# Minibinder variants against a peptidase propeptide and YPEB domain protein

The target was the peptidase propeptide and YPEB domain protein from Phyllobacteriaceae.

Target sequence: MRTIHLAATTLLTGLAAAGCSSTAPEPQDMARTTVQTAPADLQLTCASAAATSAGVDADKVLPVGSSQLDATRYQVELNASGQRYTCVVDNMGTVTSVQKAA

Starting binder, the first reference: SLIEILIRLIRFQIRINRRRLRRAIRLIRQHRRRIRRYRREIKKSGGSEAKRIEMNMKIFEARLRQLEAEERALKAAIFLLKILLYEAENQ

Computed backbone of the complex, before any changes:
Amino acid sequence: MRTIHLAATTLLTGLAAAGCSSTAPEPQDMARTTVQTAPADLQLTCASAAATSAGVDADKVLPVGSSQLDATRYQVELNASGQRYTCVVDNMGTVTSVQKAA
Amino acid sequence: SLIEILIRLIRFQIRINRRRLRRAIRLIRQHRRRIRRYRREIKKSGGSEAKRIEMNMKIFEARLRQLEAEERALKAAIFLLKILLYEAENQ
């Protein structure tokens, strides 16, 4: 029973990590800088926060990229009505920063 | 009675699944609109910027496929619950 729980946990964790990190399958030799993208739900959380900051409908905010900042946080780049925003969100869905980009 | 309790439980499950279905349909529409915006933005962009936007669009395309599967599953569940309700009501 203990072995079954460990195997199930490993599979679920492995599938989630593989799904997010497989968006760039060819640049393995760029391991010196490992870039992982934020899950869709976290990017949409950032889109809502940027929409509030920009005074526009969240449906009109487009996430255009993301990268992992550390083990628990992501940076999301967004386009809101032609203006770029940078959002920082953790893996729990808490937005800690939303800033206009220069 | 036990049959009356069952009927109430089936009706409750139908209501829950209908709420979930309406939410899934709304999310599907929102994602389709976003994907259209992604395609327009990719056309306006060149080179590596277009590729970065395209890679991000694929994340939302994958989410859309999940939502479409959820929609199908909810429709099937509601259909079966309606059959069970009819049979329970006509005991």

All structures and outcomes came from comparing computed models of the complex, and none was measured.

## p.Phe60Asp

The edit p.Phe60Asp was predicted to be severely damaging. Phe60, on binder helix 2, had rested against target Ala40, Gln43, Leu44 and Pro63, and with aspartate the binder could not be placed reliably. A short, charged side chain was probably a poor substitute for a ring covering this largely nonpolar patch.

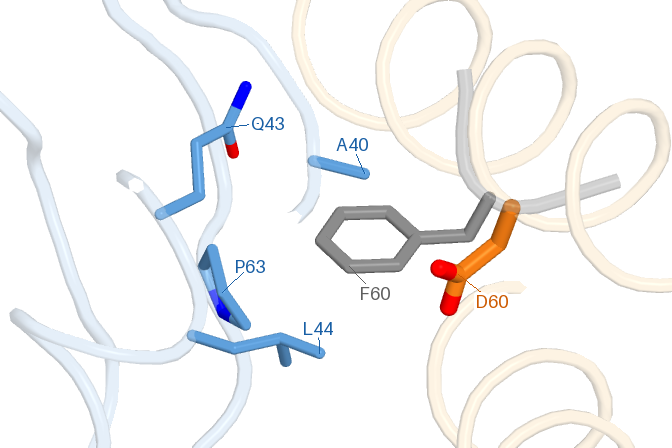
The p.Phe60Asp variant laid onto the reference pose, with the old side chain gray, the new one orange, and target Ala40, Gln43, Leu44 and Pro63 blue. The close-ups each come from a single predicted structure, whose polar contacts are dashed; the text follows the consensus of the predictions, so the two can differ.

## p.Gln30Ile

With p.Gln30Ile, the variant was a better predicted binder and became the reference. On binder helix 1, glutamine had grazed target Asp59, whereas isoleucine grazed target Leu44. Binder Phe60 also lost its contact with target Pro63. A nonpolar neighbour may have suited Leu44, although so light a contact explained the gain only weakly.

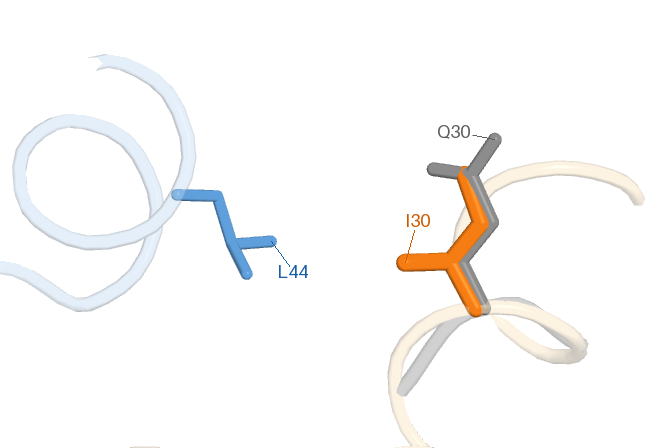
The p.Gln30Ile edit beside target Leu44, with the old binder laid onto the new pose.

## p.Ile59Val

The edit p.Ile59Val brought a large predicted loss and was dropped. Ile59, on binder helix 2, had lain against target Thr37 and Ala40. Valine kept both contacts and added target Pro39, so the contacts did not account for the result. Being one carbon smaller, valine may have filled the space less snugly.

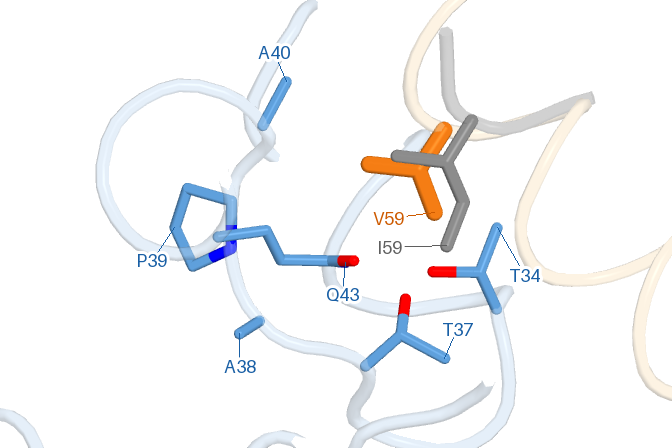
The p.Ile59Val edit among target residues including Thr37, Pro39 and Ala40.

## p.Glu70Gln

The edit p.Glu70Gln was predicted to be tolerated, with no clear change, and the reference stood. Neither side chain kept a consistent contact with the target from this position on binder helix 2, which probably explained why removing the negative charge mattered little.

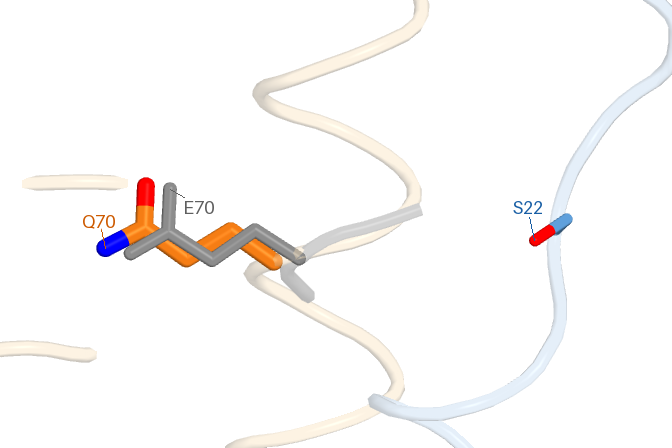
The p.Glu70Gln edit with target Ser22.

## p.Glu41Arg

The charge reversal p.Glu41Arg was expected to hurt and was not kept. Glu41, on binder helix 1, had leaned on target Leu62, while arginine left it and only brushed target Asn79. A close approach of like charges, binder Arg52 and target Arg84, also disappeared. Any relief from that was apparently outweighed, perhaps by the poorer coverage of Leu62.

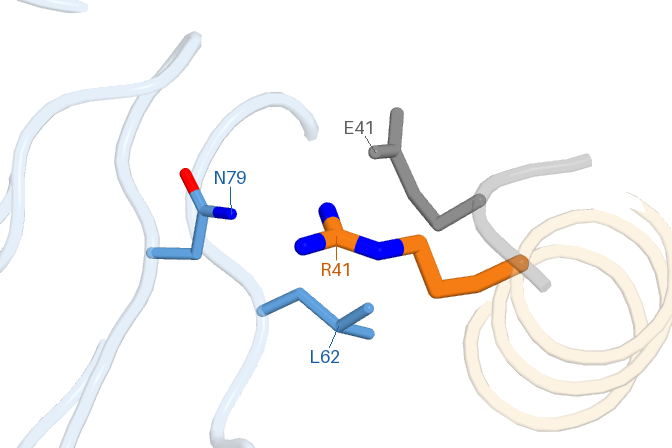
The p.Glu41Arg edit with target Leu62 and Asn79.

## p.Phe60Tyr

The p.Phe60Tyr variant was far inferior by the score and was discarded. Binder Phe60 had covered target Ala40, Gln43 and Leu44 in the reference, but tyrosine gave no dependable arrangement of the complex. The two side chains differ only by a hydroxyl, suggesting that the site lacked either room or a hydrogen-bond partner for it.

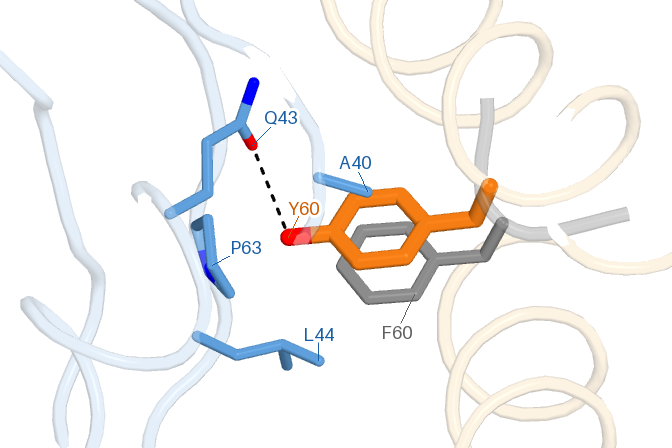
The p.Phe60Tyr edit with target Ala40, Gln43, Leu44 and Pro63.

## p.Glu61Gln

Predicted binding was essentially unchanged by p.Glu61Gln, which was not adopted. Although next to binder Phe60 in sequence, neither glutamate nor glutamine engaged the target steadily. Successive side chains in a helix point about 100 degrees apart, so immediate neighbours can have very different roles.

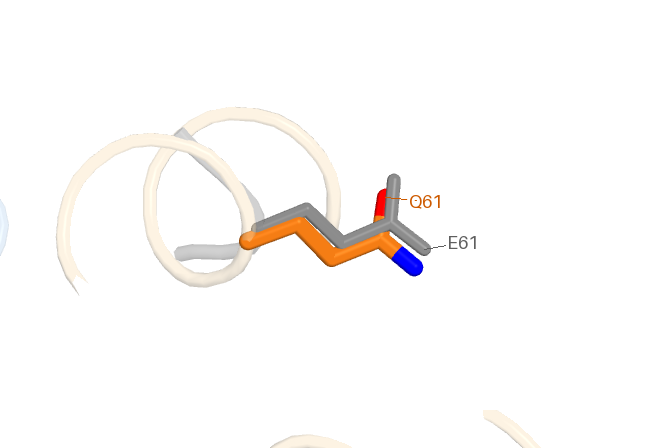
The p.Glu61Gln edit, with no target residue close enough to draw.

## p.Phe60Val

The edit p.Phe60Val made a much poorer predicted binder, and the reference kept phenylalanine. Without the ring against target Ala40, Gln43 and Leu44, the binder's placement again became uncertain. Valine is nonpolar but small, so hydrophobicity alone seemed insufficient. Together with aspartate and tyrosine, it pointed to a need for a large side chain without a polar tip.

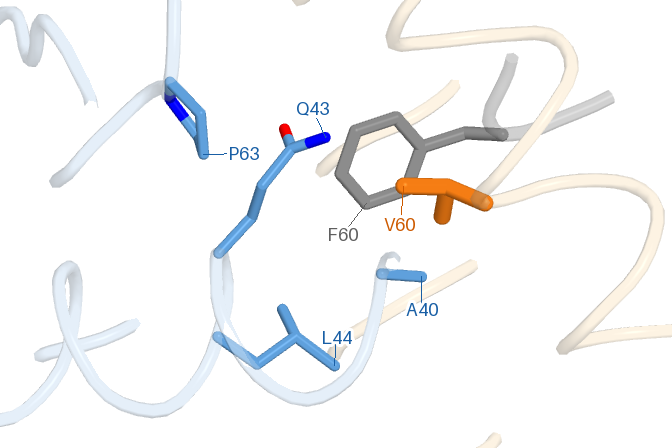
The p.Phe60Val edit with target Ala40, Gln43, Leu44 and Pro63.

## p.Tyr38Leu

The edit p.Tyr38Leu was predicted to be damaging and was set aside. Tyr38, on binder helix 1, had sat against target Leu62 and Pro63 and hydrogen-bonded to the Pro63 backbone. Leucine kept Leu62 and reached target Val64, but lost both interactions with Pro63.

Elsewhere, binder Ile30 settled against target Leu44, and binder Asn56 gained contact with target Gly65 and a hydrogen bond to target Ser66. These additions did not compensate, suggesting that the tyrosine's combination of ring and hydroxyl was worth more.

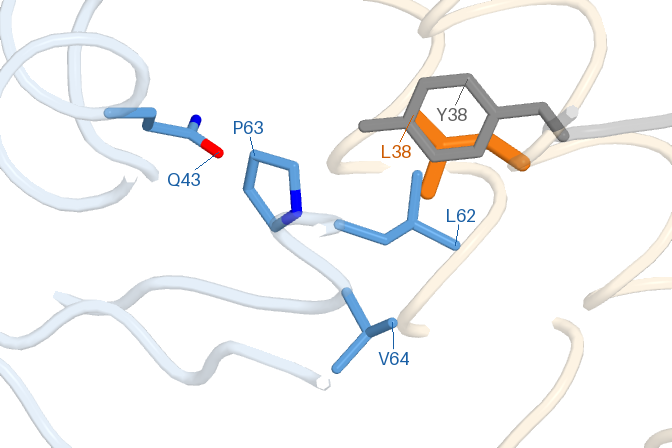
The p.Tyr38Leu edit with target Gln43, Leu62, Pro63 and Val64.

## p.Gln13Phe + p.Ile53Leu

The pair p.Gln13Phe + p.Ile53Leu was predicted to be advantageous, and both edits joined Ile30 in the reference. On binder helix 1, Gln13 had only skimmed target Leu12, whereas phenylalanine rested on target Leu15. On helix 2, Ile53 had lacked a steady partner, whereas leucine met target Val64, which binder Asn56 no longer touched.

Both edits added nonpolar contact, a plausible source of the gain, and leucine also generally suits helices better than isoleucine. Because they came together, neither could be credited alone.

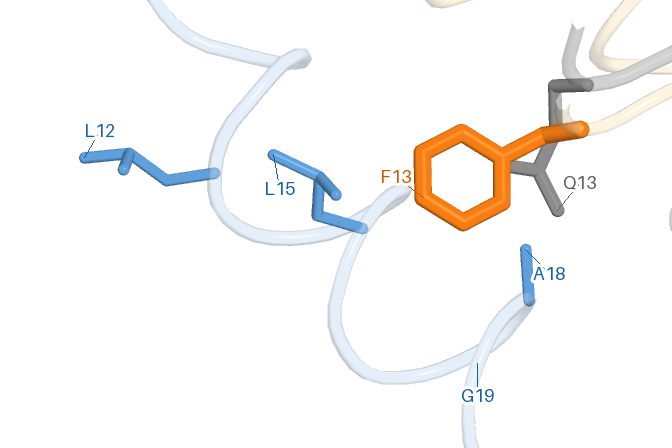
The p.Gln13Phe edit with target Leu12, Leu15, Ala18 and Gly19.

## p.Leu53Asp

A large predicted loss followed p.Leu53Asp, so leucine stayed. Aspartate hardly reached target Val64, and the binder shifted on the target. Binder Asn56 lost its hydrogen bond to target Gln43 and gained one to the Val64 backbone. Putting a charge beside a nonpolar strand residue probably weakened the local fit and disturbed the neighbouring polar contacts.

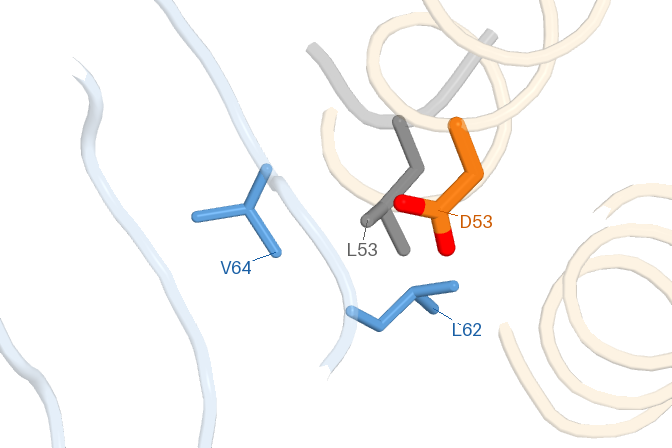
The p.Leu53Asp edit with target Leu62 and Val64.

## p.Asn56Leu

The edit p.Asn56Leu was expected to hurt badly and was rejected. Asn56, on binder helix 2, had hydrogen-bonded to target Gln43 and the backbone of target Pro63, bridging a helix and a strand. With leucine, no trustworthy binding geometry emerged. Leucine is roughly similar in shape but has no amide, so those hydrogen bonds probably helped to fix the binder's position.

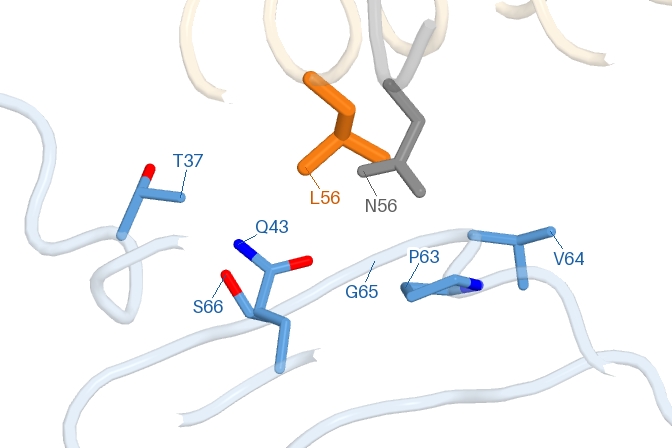
The p.Asn56Leu edit among target residues including Gln43, Pro63, Val64 and Gly65.

## p.Arg20Met

The p.Arg20Met variant was about level by the score and did not replace the reference. Arg20, on binder helix 1, had made only glancing contact with target Ala18 and Gly19, and methionine made none that persisted. Those marginal contacts apparently contributed little.

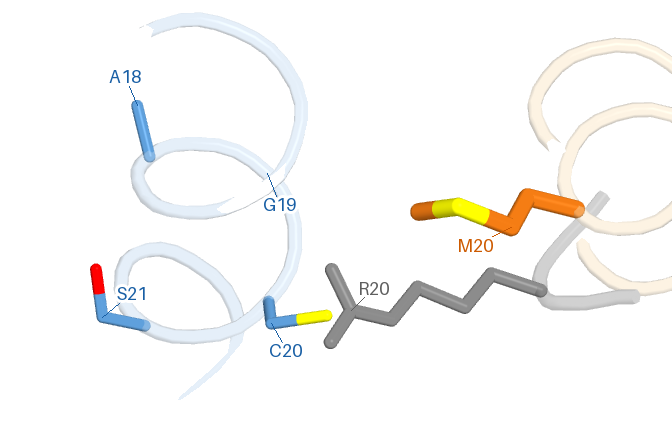
The p.Arg20Met edit with target Ala18, Gly19, Cys20 and Ser21.

## p.Phe13Tyr + p.Glu70Gly

Together, p.Phe13Tyr + p.Glu70Gly were predicted to be tolerated, without a clear gain, and neither was carried forward. Tyrosine gave up the contact between binder Phe13 and target Leu15, and glycine removed a faint one between binder Glu70 and target Ser21. Unless the edits offset each other, the Leu15 contact was dispensable. This hinted, without isolating it, that binder Leu53 had mattered more in the earlier pair.

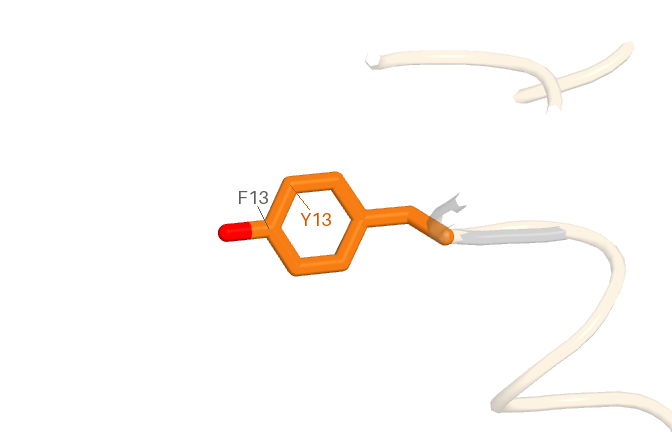
The p.Phe13Tyr edit, with the old binder laid onto the new pose and no target residue near enough to draw.

## p.Arg34Tyr

The edit p.Arg34Tyr gave a predicted gain and entered the reference. Arg34, on binder helix 1, had lain against target Leu44 and hydrogen-bonded to the backbone of target Ala58 and Val61. Tyrosine lost those bonds but kept Leu44 and extended across target Leu62 and Pro63. Binder Arg37 meanwhile picked up a hydrogen bond to the Val61 backbone.

A broad ring probably covered the nonpolar surface between the target's helix and strand better than a flexible, charged chain, while Arg37 may have made up for part of the lost bonding.

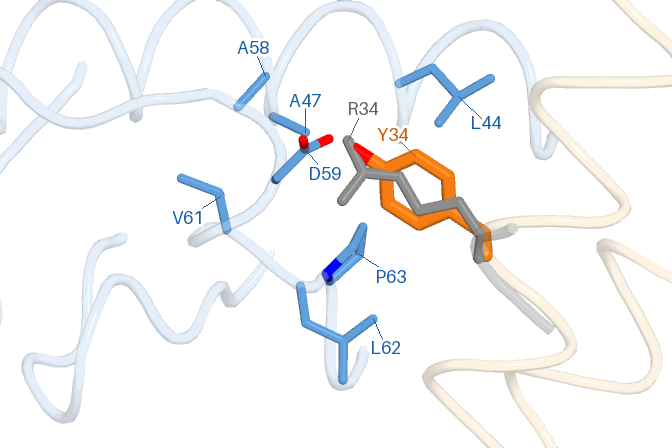
The p.Arg34Tyr edit among target residues including Leu44, Ala58, Val61, Leu62 and Pro63.

## p.Arg20Ala + p.Arg37Met

The combination p.Arg20Ala + p.Arg37Met was expected neither to help nor to hurt, leaving the reference unchanged. Binder position 20 had no lasting target contact with either residue. At binder position 37, methionine lost the hydrogen bonds to the backbone of target Asp59 and Val61 but still lay along target Asp59 and Leu62. A long side chain covering that surface may have been enough, although this edit was not tested alone.

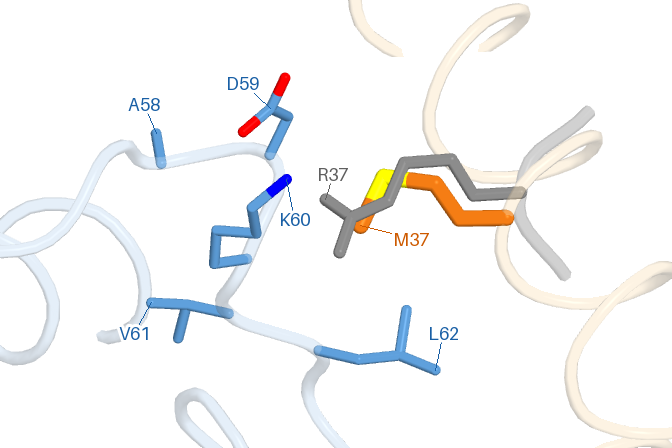
The p.Arg37Met edit among target residues including Asp59, Val61 and Leu62.

## The final design

The best design overall carried p.Gln13Phe + p.Gln30Ile + p.Arg34Tyr + p.Ile53Leu. It was a far better predicted binder than the start, and its interface was modelled with confidence.

Final sequence: SLIEILIRLIRFFIRINRRRLRRAIRLIRIHRRYIRRYRREIKKSGGSEAKRLEMNMKIFEARLRQLEAEERALKAAIFLLKILLYEAENQ

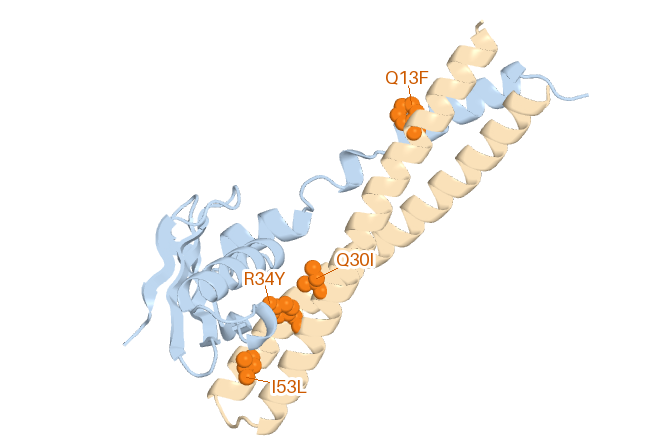
The whole final complex, with the target pale blue, the binder pale orange and the side chains that differ from the start as orange spheres.

## What the predictions favored

On binder helix 2, the predictions favored a closely fitted core: phenylalanine at 60 against target Ala40, Gln43 and Leu44, isoleucine at 59 against target Thr37 and Ala40, and asparagine at 56 bonding to target Gln43 and the Pro63 backbone. Position 53 did best with a nonpolar side chain, with leucine reaching target Val64. Binder Arg63 formed a salt bridge with target Asp41, but was never varied.

On binder helix 1, they favored covering target Leu44, Leu62 and Pro63, with tyrosine at both 34 and 38, isoleucine over glutamine at 30, and glutamate over arginine at 41. Binder positions 13, 20, 37, 61 and 70 looked more permissive, although 13 and 37 were changed only in pairs.

The binder edits to avoid, by these predictions, were shrinking 59 or 60, adding a polar group at 60, placing aspartate at 53, reversing the charge at 41, and trading the hydrogen-bonding side chains at 38 or 56 for leucine.